A lysine projects from a helix of the periplasmic divalent cation tolerance protein CutA, offering a binder both a charged tip and a long aliphatic stem. The site around it is largely helical and combines other charged and polar side chains with the nonpolar surfaces of tryptophan, leucine, valine and isoleucine. The binder is a nanobody of 122 residues. All structures and changes in binding described here come from computation, and none has been measured.

The target sequence is: MSFIAVYVTHPSNEEAKKICDILLNKKLIACYNLFPVENAYWWNGNIENSSETVSILKTAKWNWGKLKNEIKVIHSYKIPCIMKIEVEANEEYESWINETII

The starting nanobody is: QVQLQESGGGLVQAGGSLRLSCAASGTGFRIHSMGWYRQAPGKEREFVATIDDDGEAYYADSVKGRFTISRDNAKNTVYLQMNSLKPEDTAVYYCAVFALRLDESRSYDDYWGQGTQVTVSS

Here is the predicted structure of the unmutated complex.
Amino acid sequence: MSFIAVYVTHPSNEEAKKICDILLNKKLIACYNLFPVENAYWWNGNIENSSETVSILKTAKWNWGKLKNEIKVIHSYKIPCIMKIEVEANEEYESWINETII
Amino acid sequence: QVQLQESGGGLVQAGGSLRLSCAASGTGFRIHSMGWYRQAPGKEREFVATIDDDGEAYYADSVKGRFTISRDNAKNTVYLQMNSLKPEDTAVYYCAVFALRLDESRSYDDYWGQGTQVTVSS
């Protein structure tokens, strides 16, 4: 059974880790990865630059709604970026993800 | 606190049907998703089906096409229609609810029923 990767942005590595540890302890995700990123975005007709931390959250498809709603509650942003990505991986890894999330 | 009451389990012949129900009661929460998990003897608990508050449903591959999940939001009740039952479906079926507590904590938690036995004989 395939799984999903969920891309979430955070204002700092410290906040990302705090949020991801909550999700992991609740078994809403099987694992996470953190990456520092450099941002560019449009603001008031200008391109602005900043930095953030991205988390990649791996979980079962059927956890999407739960995960999305939990992040909205615990995340510091009013409108956080929460993106779902459908994933196909090697069978043993797919099994591990789906079996870990119960 | 959320309290969950399962019903509808029992003994059935292979190829038969059962309908499980789970009613959620209590105050101070808002239910997001409701679902069913099962545990056979000597095995780990496994996912069966869930349905979110917008009606989106998810199924384990082993039950897809045979089981149908539905919910009645007015009654806070979830149903599992189980058709074409197999001996491999024999398990204790647990109702689970994912709900937001409406107290100061404002956190989501999972709540679990006591379980209902389903036995499918060959």

Both chains are numbered sequentially, without an antibody numbering scheme. In the starting model the lysine, target K66, lies against binder H32 and F98 and forms a salt bridge with binder D110. The nanobody's F47 and Y58 rest on target W62, while its Y108 lies across target N69, E70 and V73. Mutations are always in the binder, and each variant is made from and compared with the incumbent, the best design up to that point.

The first variant is S33T/Y59Q. S33 in CDR1 only grazes target K66, and Y59 in CDR2 has similarly little contact with target M1. The pair is favored by the calculation and becomes the incumbent. T33 now packs against K66, whereas Q59 remains marginal and binder H32 loses a hydrogen bond to the backbone of target G65. Threonine's added methyl plausibly helps cover the lysine stem, although the two mutations are not tested separately.

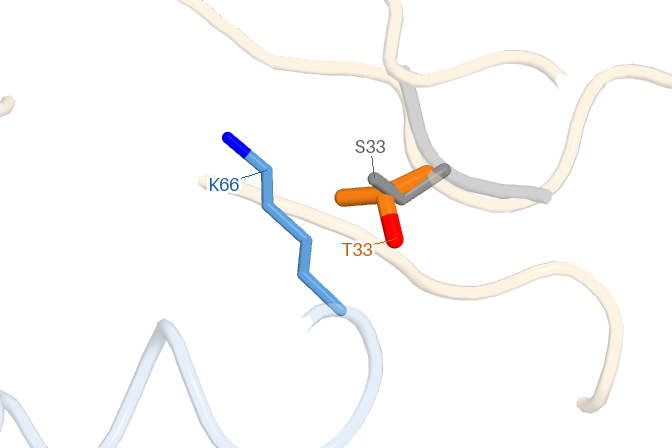
S33T beside target K66, with the old side chain in gray, the new one in orange and target residues in blue, as in all the close-ups. The close-ups each come from a single predicted structure, whose polar contacts are dashed; the text goes by what most predictions agree on, which may be fewer bonds.

F98Y adds a hydroxyl to a CDR3 ring that sits against target L28 and K66. The result is a predicted loss. The tyrosine keeps both contacts and forms hydrogen bonds to target E70 and the backbone of K66. These may fail to repay the cost of taking the hydroxyl out of water.

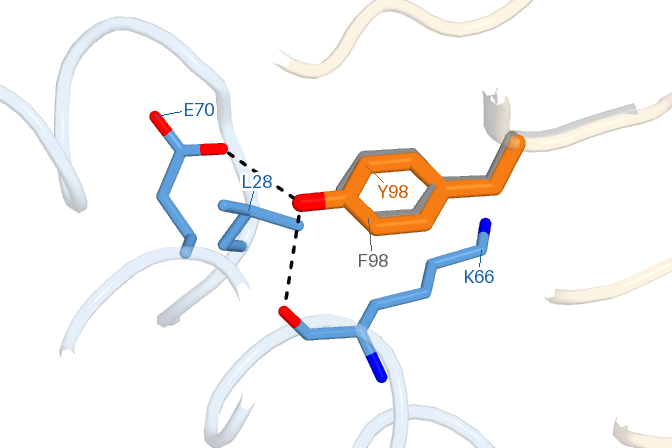
F98Y with target L28, K66 and E70.

In T33D/Y58L, the threonine on target K66 is replaced along with a CDR2 tyrosine that lies on target K61 and W62. This variant is inferior by the score. D33 touches K66 without forming a salt bridge, and L58 keeps the tyrosine's partners while also reaching target M1. Binder T50 gains contact with W62 as binder Y37 loses it. An uncompensated carboxylate or the missing aromatic ring could be responsible.

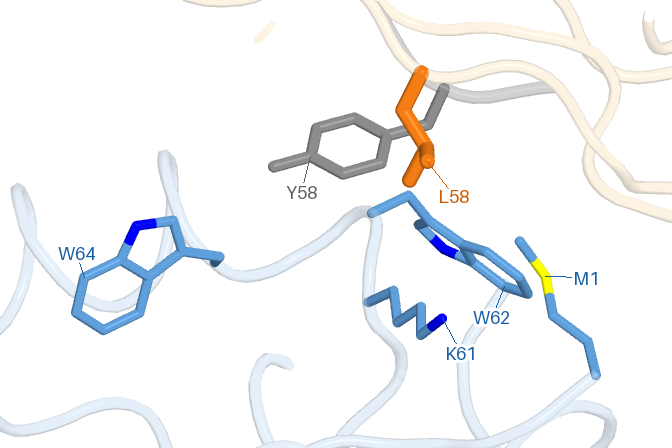
Y58L with target M1, K61, W62 and W64.

D110Y exchanges the CDR3 aspartate, the salt-bridge partner of target K66, for tyrosine. It is predicted to strengthen binding and is carried forward. Y110 packs against target L28, K66 and I102. In the framework, binder Y37 leaves target W62, hydrogen-bonds to K66 and joins binder W112 on I102. The inference is that covering this nonpolar patch is worth more than the ion pair, particularly when the lysine tip finds another polar partner.

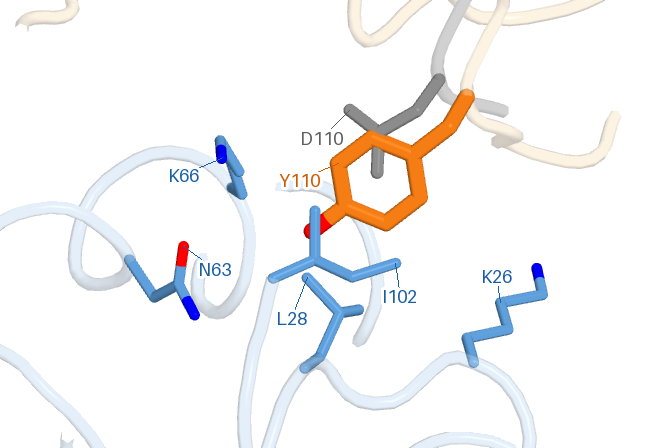
D110Y with target K26, L28, N63, K66 and I102.

F98Y is next tried alongside Y110, with the phenylalanine still resting on target L28 and K66. The calculation disfavors it. Y98 retains that packing and hydrogen-bonds to target E70, while the hydrogen bond to K66 passes from binder Y37 to Y110. The hydroxyl again appears to cost more than it returns.

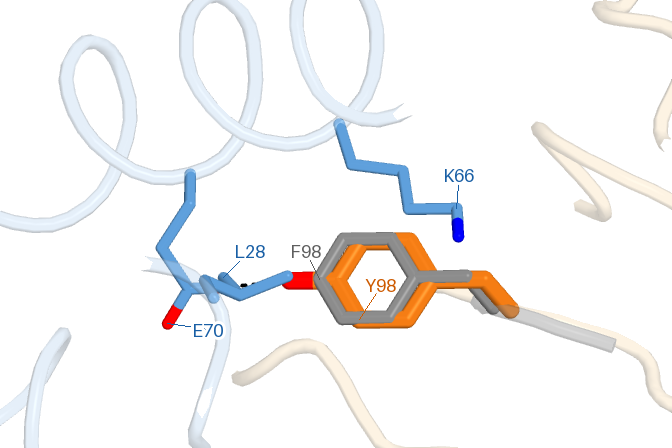
F98Y in the Y110 background, with target L28, K66 and E70.

Y58S, made alone, removes the ring that spans target K61 and W62. The mutation is predicted to destabilize the complex. Serine still touches W62 but no longer reaches K61, which suggests that the tyrosine's broad face is useful here.

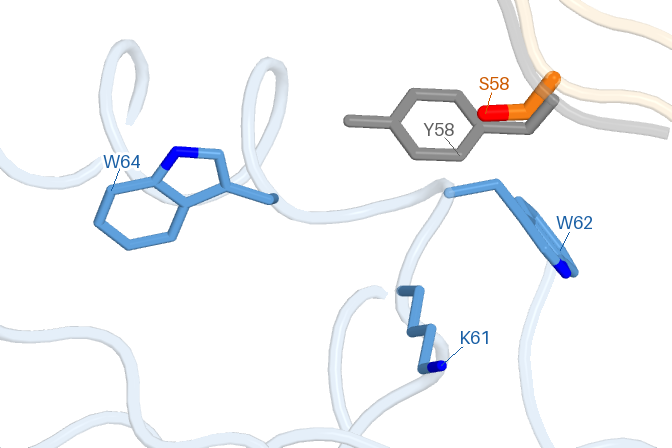
Y58S with target K61, W62 and W64.

Y108V/Y110R changes both CDR3 tyrosines at the interface. Y108 covers target N69, E70 and V73 and hydrogen-bonds through its backbone to target K26, while Y110 covers target L28, K66 and I102. A large predicted loss follows. The model cannot place this variant with confidence, so no new contacts can be described. Removing both rings and bringing a positive charge near K66 are plausible causes.

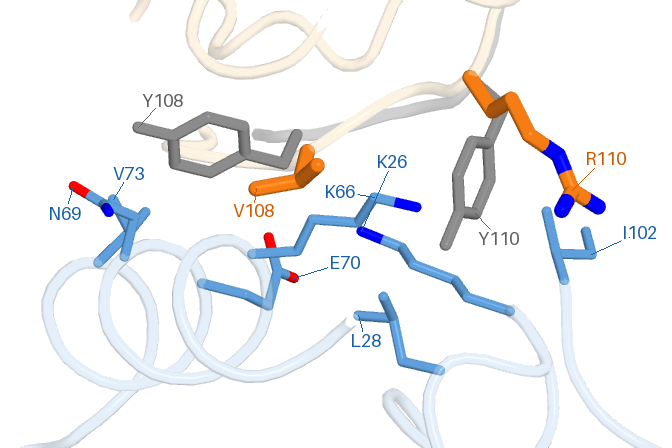
Y108V/Y110R laid onto the incumbent's pose, with target K26, L28, K66, N69, E70, V73 and I102.

F98E/R106M replaces the phenylalanine on target L28 and K66 and a CDR3 arginine that just brushes target V73. The pair is strongly disfavored by the calculation, and no reliable binding geometry emerges. Glutamate would put a charge against a leucine and near target E70, which may outweigh any attraction to K66, but a contribution from R106M cannot be excluded.

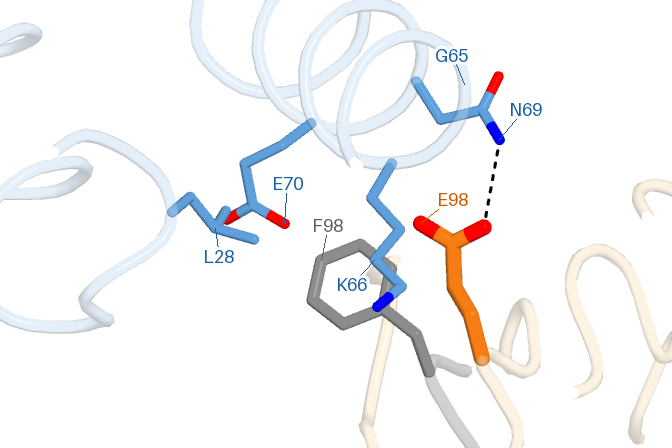
F98E with target L28, G65, K66, N69 and E70.

L100P alters a CDR3 leucine that makes only glancing contact with target V73. The score is essentially unchanged, and the incumbent stays. Proline has no persistent target contact, binder S107 gains hydrogen bonds to target K26 and E70, and Y110 replaces Y37 as the hydrogen-bond partner of K66. The leucine side chain therefore seems dispensable.

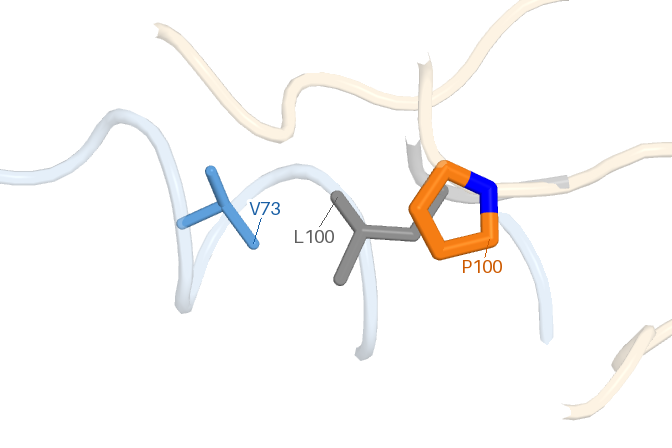
L100P with target V73.

Y108L changes only the tyrosine that lies over target N69, E70 and V73. Binding is predicted to weaken. Leucine touches the same residues and preserves the backbone hydrogen bond to target K26, so the list of contacts does not explain the difference. A flat ring may simply cover this helical surface more closely than a branched chain.

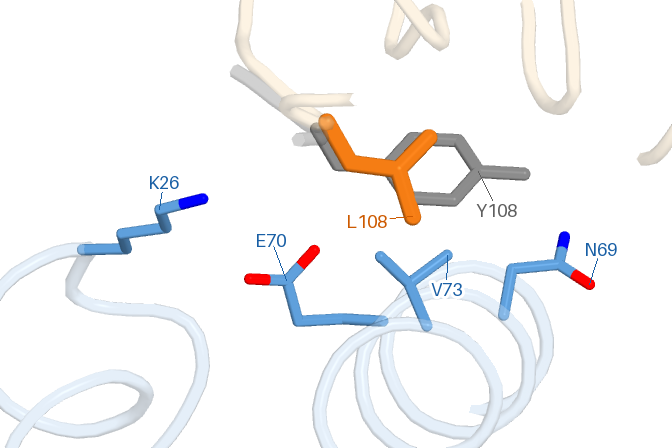
Y108L with target K26, N69, E70 and V73.

H32W/Y108Q combines a change at that tyrosine with one at the CDR1 histidine, which packs on target G65 and N69 and hydrogen-bonds to N69. The combination is inferior by the score. W32 retains only the packing on N69. Q108 keeps the backbone bond to target K26 and adds hydrogen bonds to E70 and the N69 backbone, but loses V73. The new polar contacts apparently do not offset what is given up at the two positions.

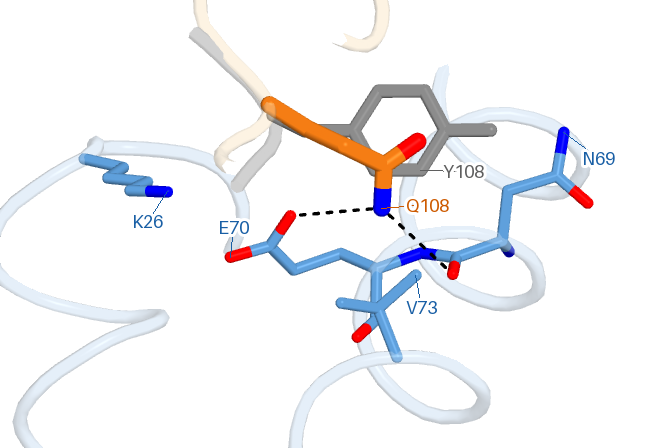
Y108Q with target K26, N69, E70 and V73.

Y58Q/Y110F mutates the tyrosine on target K61 and W62 and the tyrosine on target L28, K66 and I102. The calculation returns a predicted loss. Q58 touches only W62, which binder T50 now also contacts. F110 preserves its packing, but binder Y37 loses its hydrogen bond to K66. The shortfall at position 58 resembles that of Y58S, so the value of the Y110 hydroxyl remains unresolved.

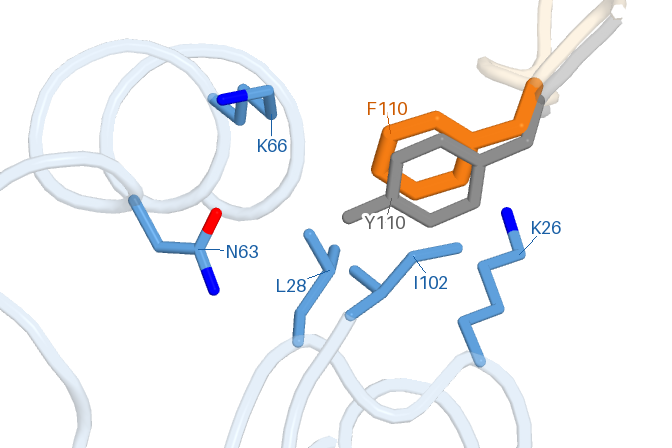
Y110F with target K26, L28, N63, K66 and I102.

T50S/D52E involves two CDR2 residues at the fringe of the interface, T50 near target W62 and K66 and D52 near target G65. Together the mutations are predicted to stabilize the complex, and this variant becomes the incumbent. E52 hydrogen-bonds to the G65 backbone, S50 stays in slight contact with W62, and binder Y110 adds a hydrogen bond to K66. Glutamate's extra methylene probably supplies the necessary reach, although the gain can be credited only to the pair.

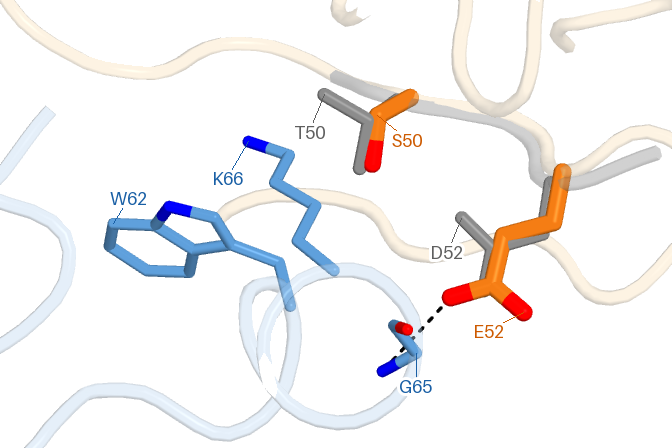
T50S/D52E with target W62, G65 and K66.

R106W/Y108K replaces the arginine at the edge of target V73 and the tyrosine over target N69, E70 and V73, whose backbone now bonds to both K26 and E70. The variant is far inferior by the score and has no dependable pose. Lysine might in principle pair with E70, but it sacrifices the ring and brings a like charge toward K26. The bulky tryptophan could also disturb the loop.

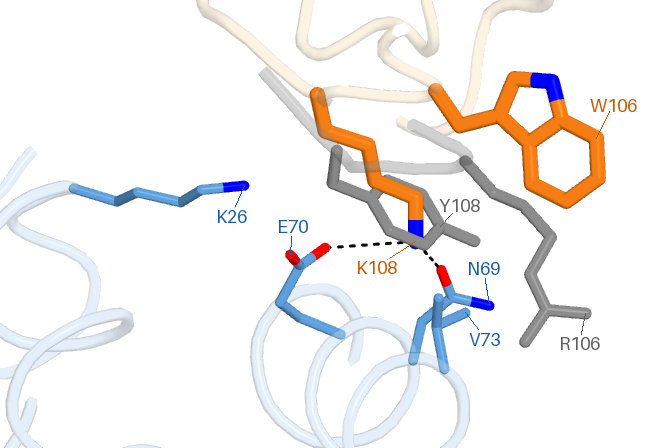
R106W/Y108K with target K26, N69, E70 and V73.

F98Y is now made in the S50/E52 background, where F98 continues to contact target L28 and K66. It is disfavored by the calculation. Y98 hydrogen-bonds to target E70 but loses L28, and binder E52 loses its bond to target G65. The same outcome in three backgrounds suggests that this position is better served by a wholly nonpolar ring.

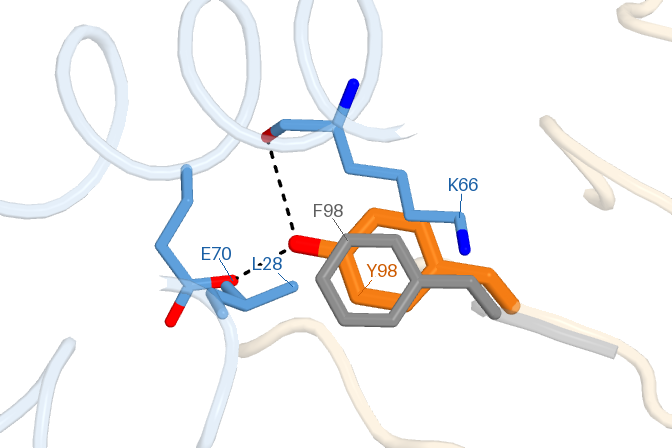
F98Y in the S50/E52 background, with target L28, K66 and E70.

E52Y/S107I changes the glutamate bonded to the backbone of target G65 and a CDR3 serine that lightly touches target K26. Predicted binding weakens sharply. Y52 nevertheless packs on G65 and hydrogen-bonds to the backbone of target W62, G65 and K66, while I107 remains peripheral. These contacts do not account for the loss, which might instead arise from a β-branched residue straining CDR3.

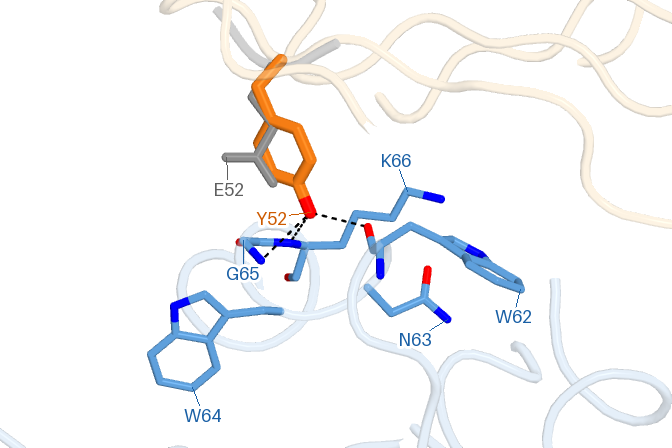
E52Y with target W62, N63, W64, G65 and K66.

H32N shortens the residue that packs on target G65 and N69 and hydrogen-bonds to the latter. The calculation is indifferent to the change, and the incumbent is retained. Asparagine hardly reaches N69, and binder E52 loses its bond to G65. Neither that bond nor the histidine's contacts appear essential.

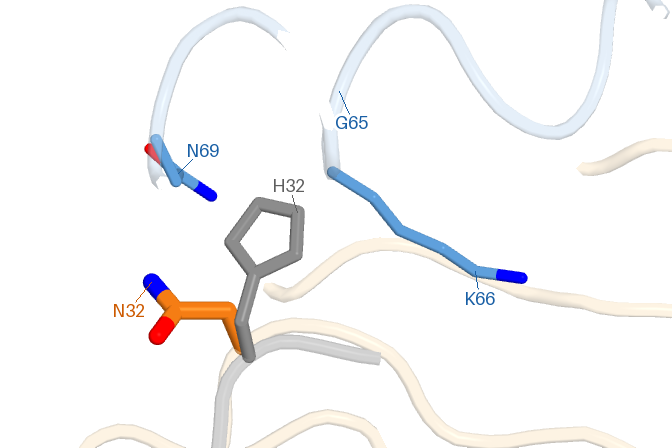
H32N with target G65, K66 and N69.

T33I/S107A enlarges the threonine on target K66 and strips the hydroxyl from the serine near target K26. The outcome is a large predicted loss. I33 packs on both G65 and K66, and A107 makes no lasting contact with the target. The contacts offer no clear explanation. Isoleucine may crowd the helix, or the serine, also replaced in E52Y/S107I, may help shape CDR3.

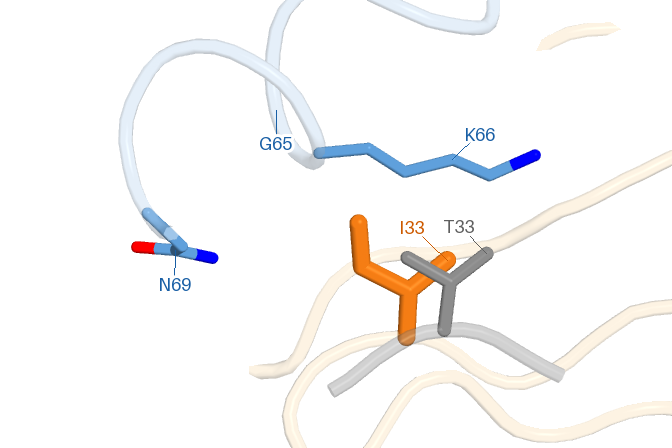
T33I with target G65, K66 and N69.

The best design overall carries S33T/Y59Q, D110Y and T50S/D52E. It is far superior to the starting nanobody by the score, and its interface is predicted with confidence.

Its sequence is: QVQLQESGGGLVQAGGSLRLSCAASGTGFRIHTMGWYRQAPGKEREFVASIEDDGEAYQADSVKGRFTISRDNAKNTVYLQMNSLKPEDTAVYYCAVFALRLDESRSYDYYWGQGTQVTVSS

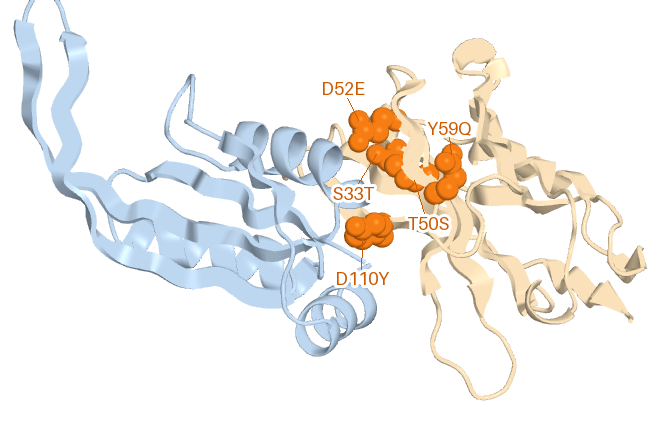
The final complex, with the target in pale blue, the binder in pale orange and the side chains that differ from the start as orange spheres.

The predictions favor a binder that surrounds target K66 with uncharged side chains. Binder T33, F98 and Y110 pack against the lysine, and the hydroxyls of Y37 and Y110 hydrogen-bond to it. Position 98 does best with phenylalanine, and position 110 does better with tyrosine than with a salt-bridging aspartate, probably because the ring also covers target L28 and, with binder Y37 and W112, target I102. On the flanks, the calculation prefers tyrosine at 108, over target N69, E70 and V73, and at 58, over target K61 and W62, with binder F47 also resting on W62. Serine at 50 and glutamate at 52 are favored as a pair, whereas positions 32 and 100 each tolerate a smaller residue.

The changes to avoid, on these predictions, are a hydroxyl on the ring at 98 and nonaromatic residues at 58 or 108. Charges at 33, 98 or 108, arginine at 110, and replacements of R106 or S107 also warrant caution, although each occurs only in a double mutant. Added hydrogen bonds are by themselves a poor guide at this site, where keeping aromatic rings over the target's nonpolar surface appears to matter more.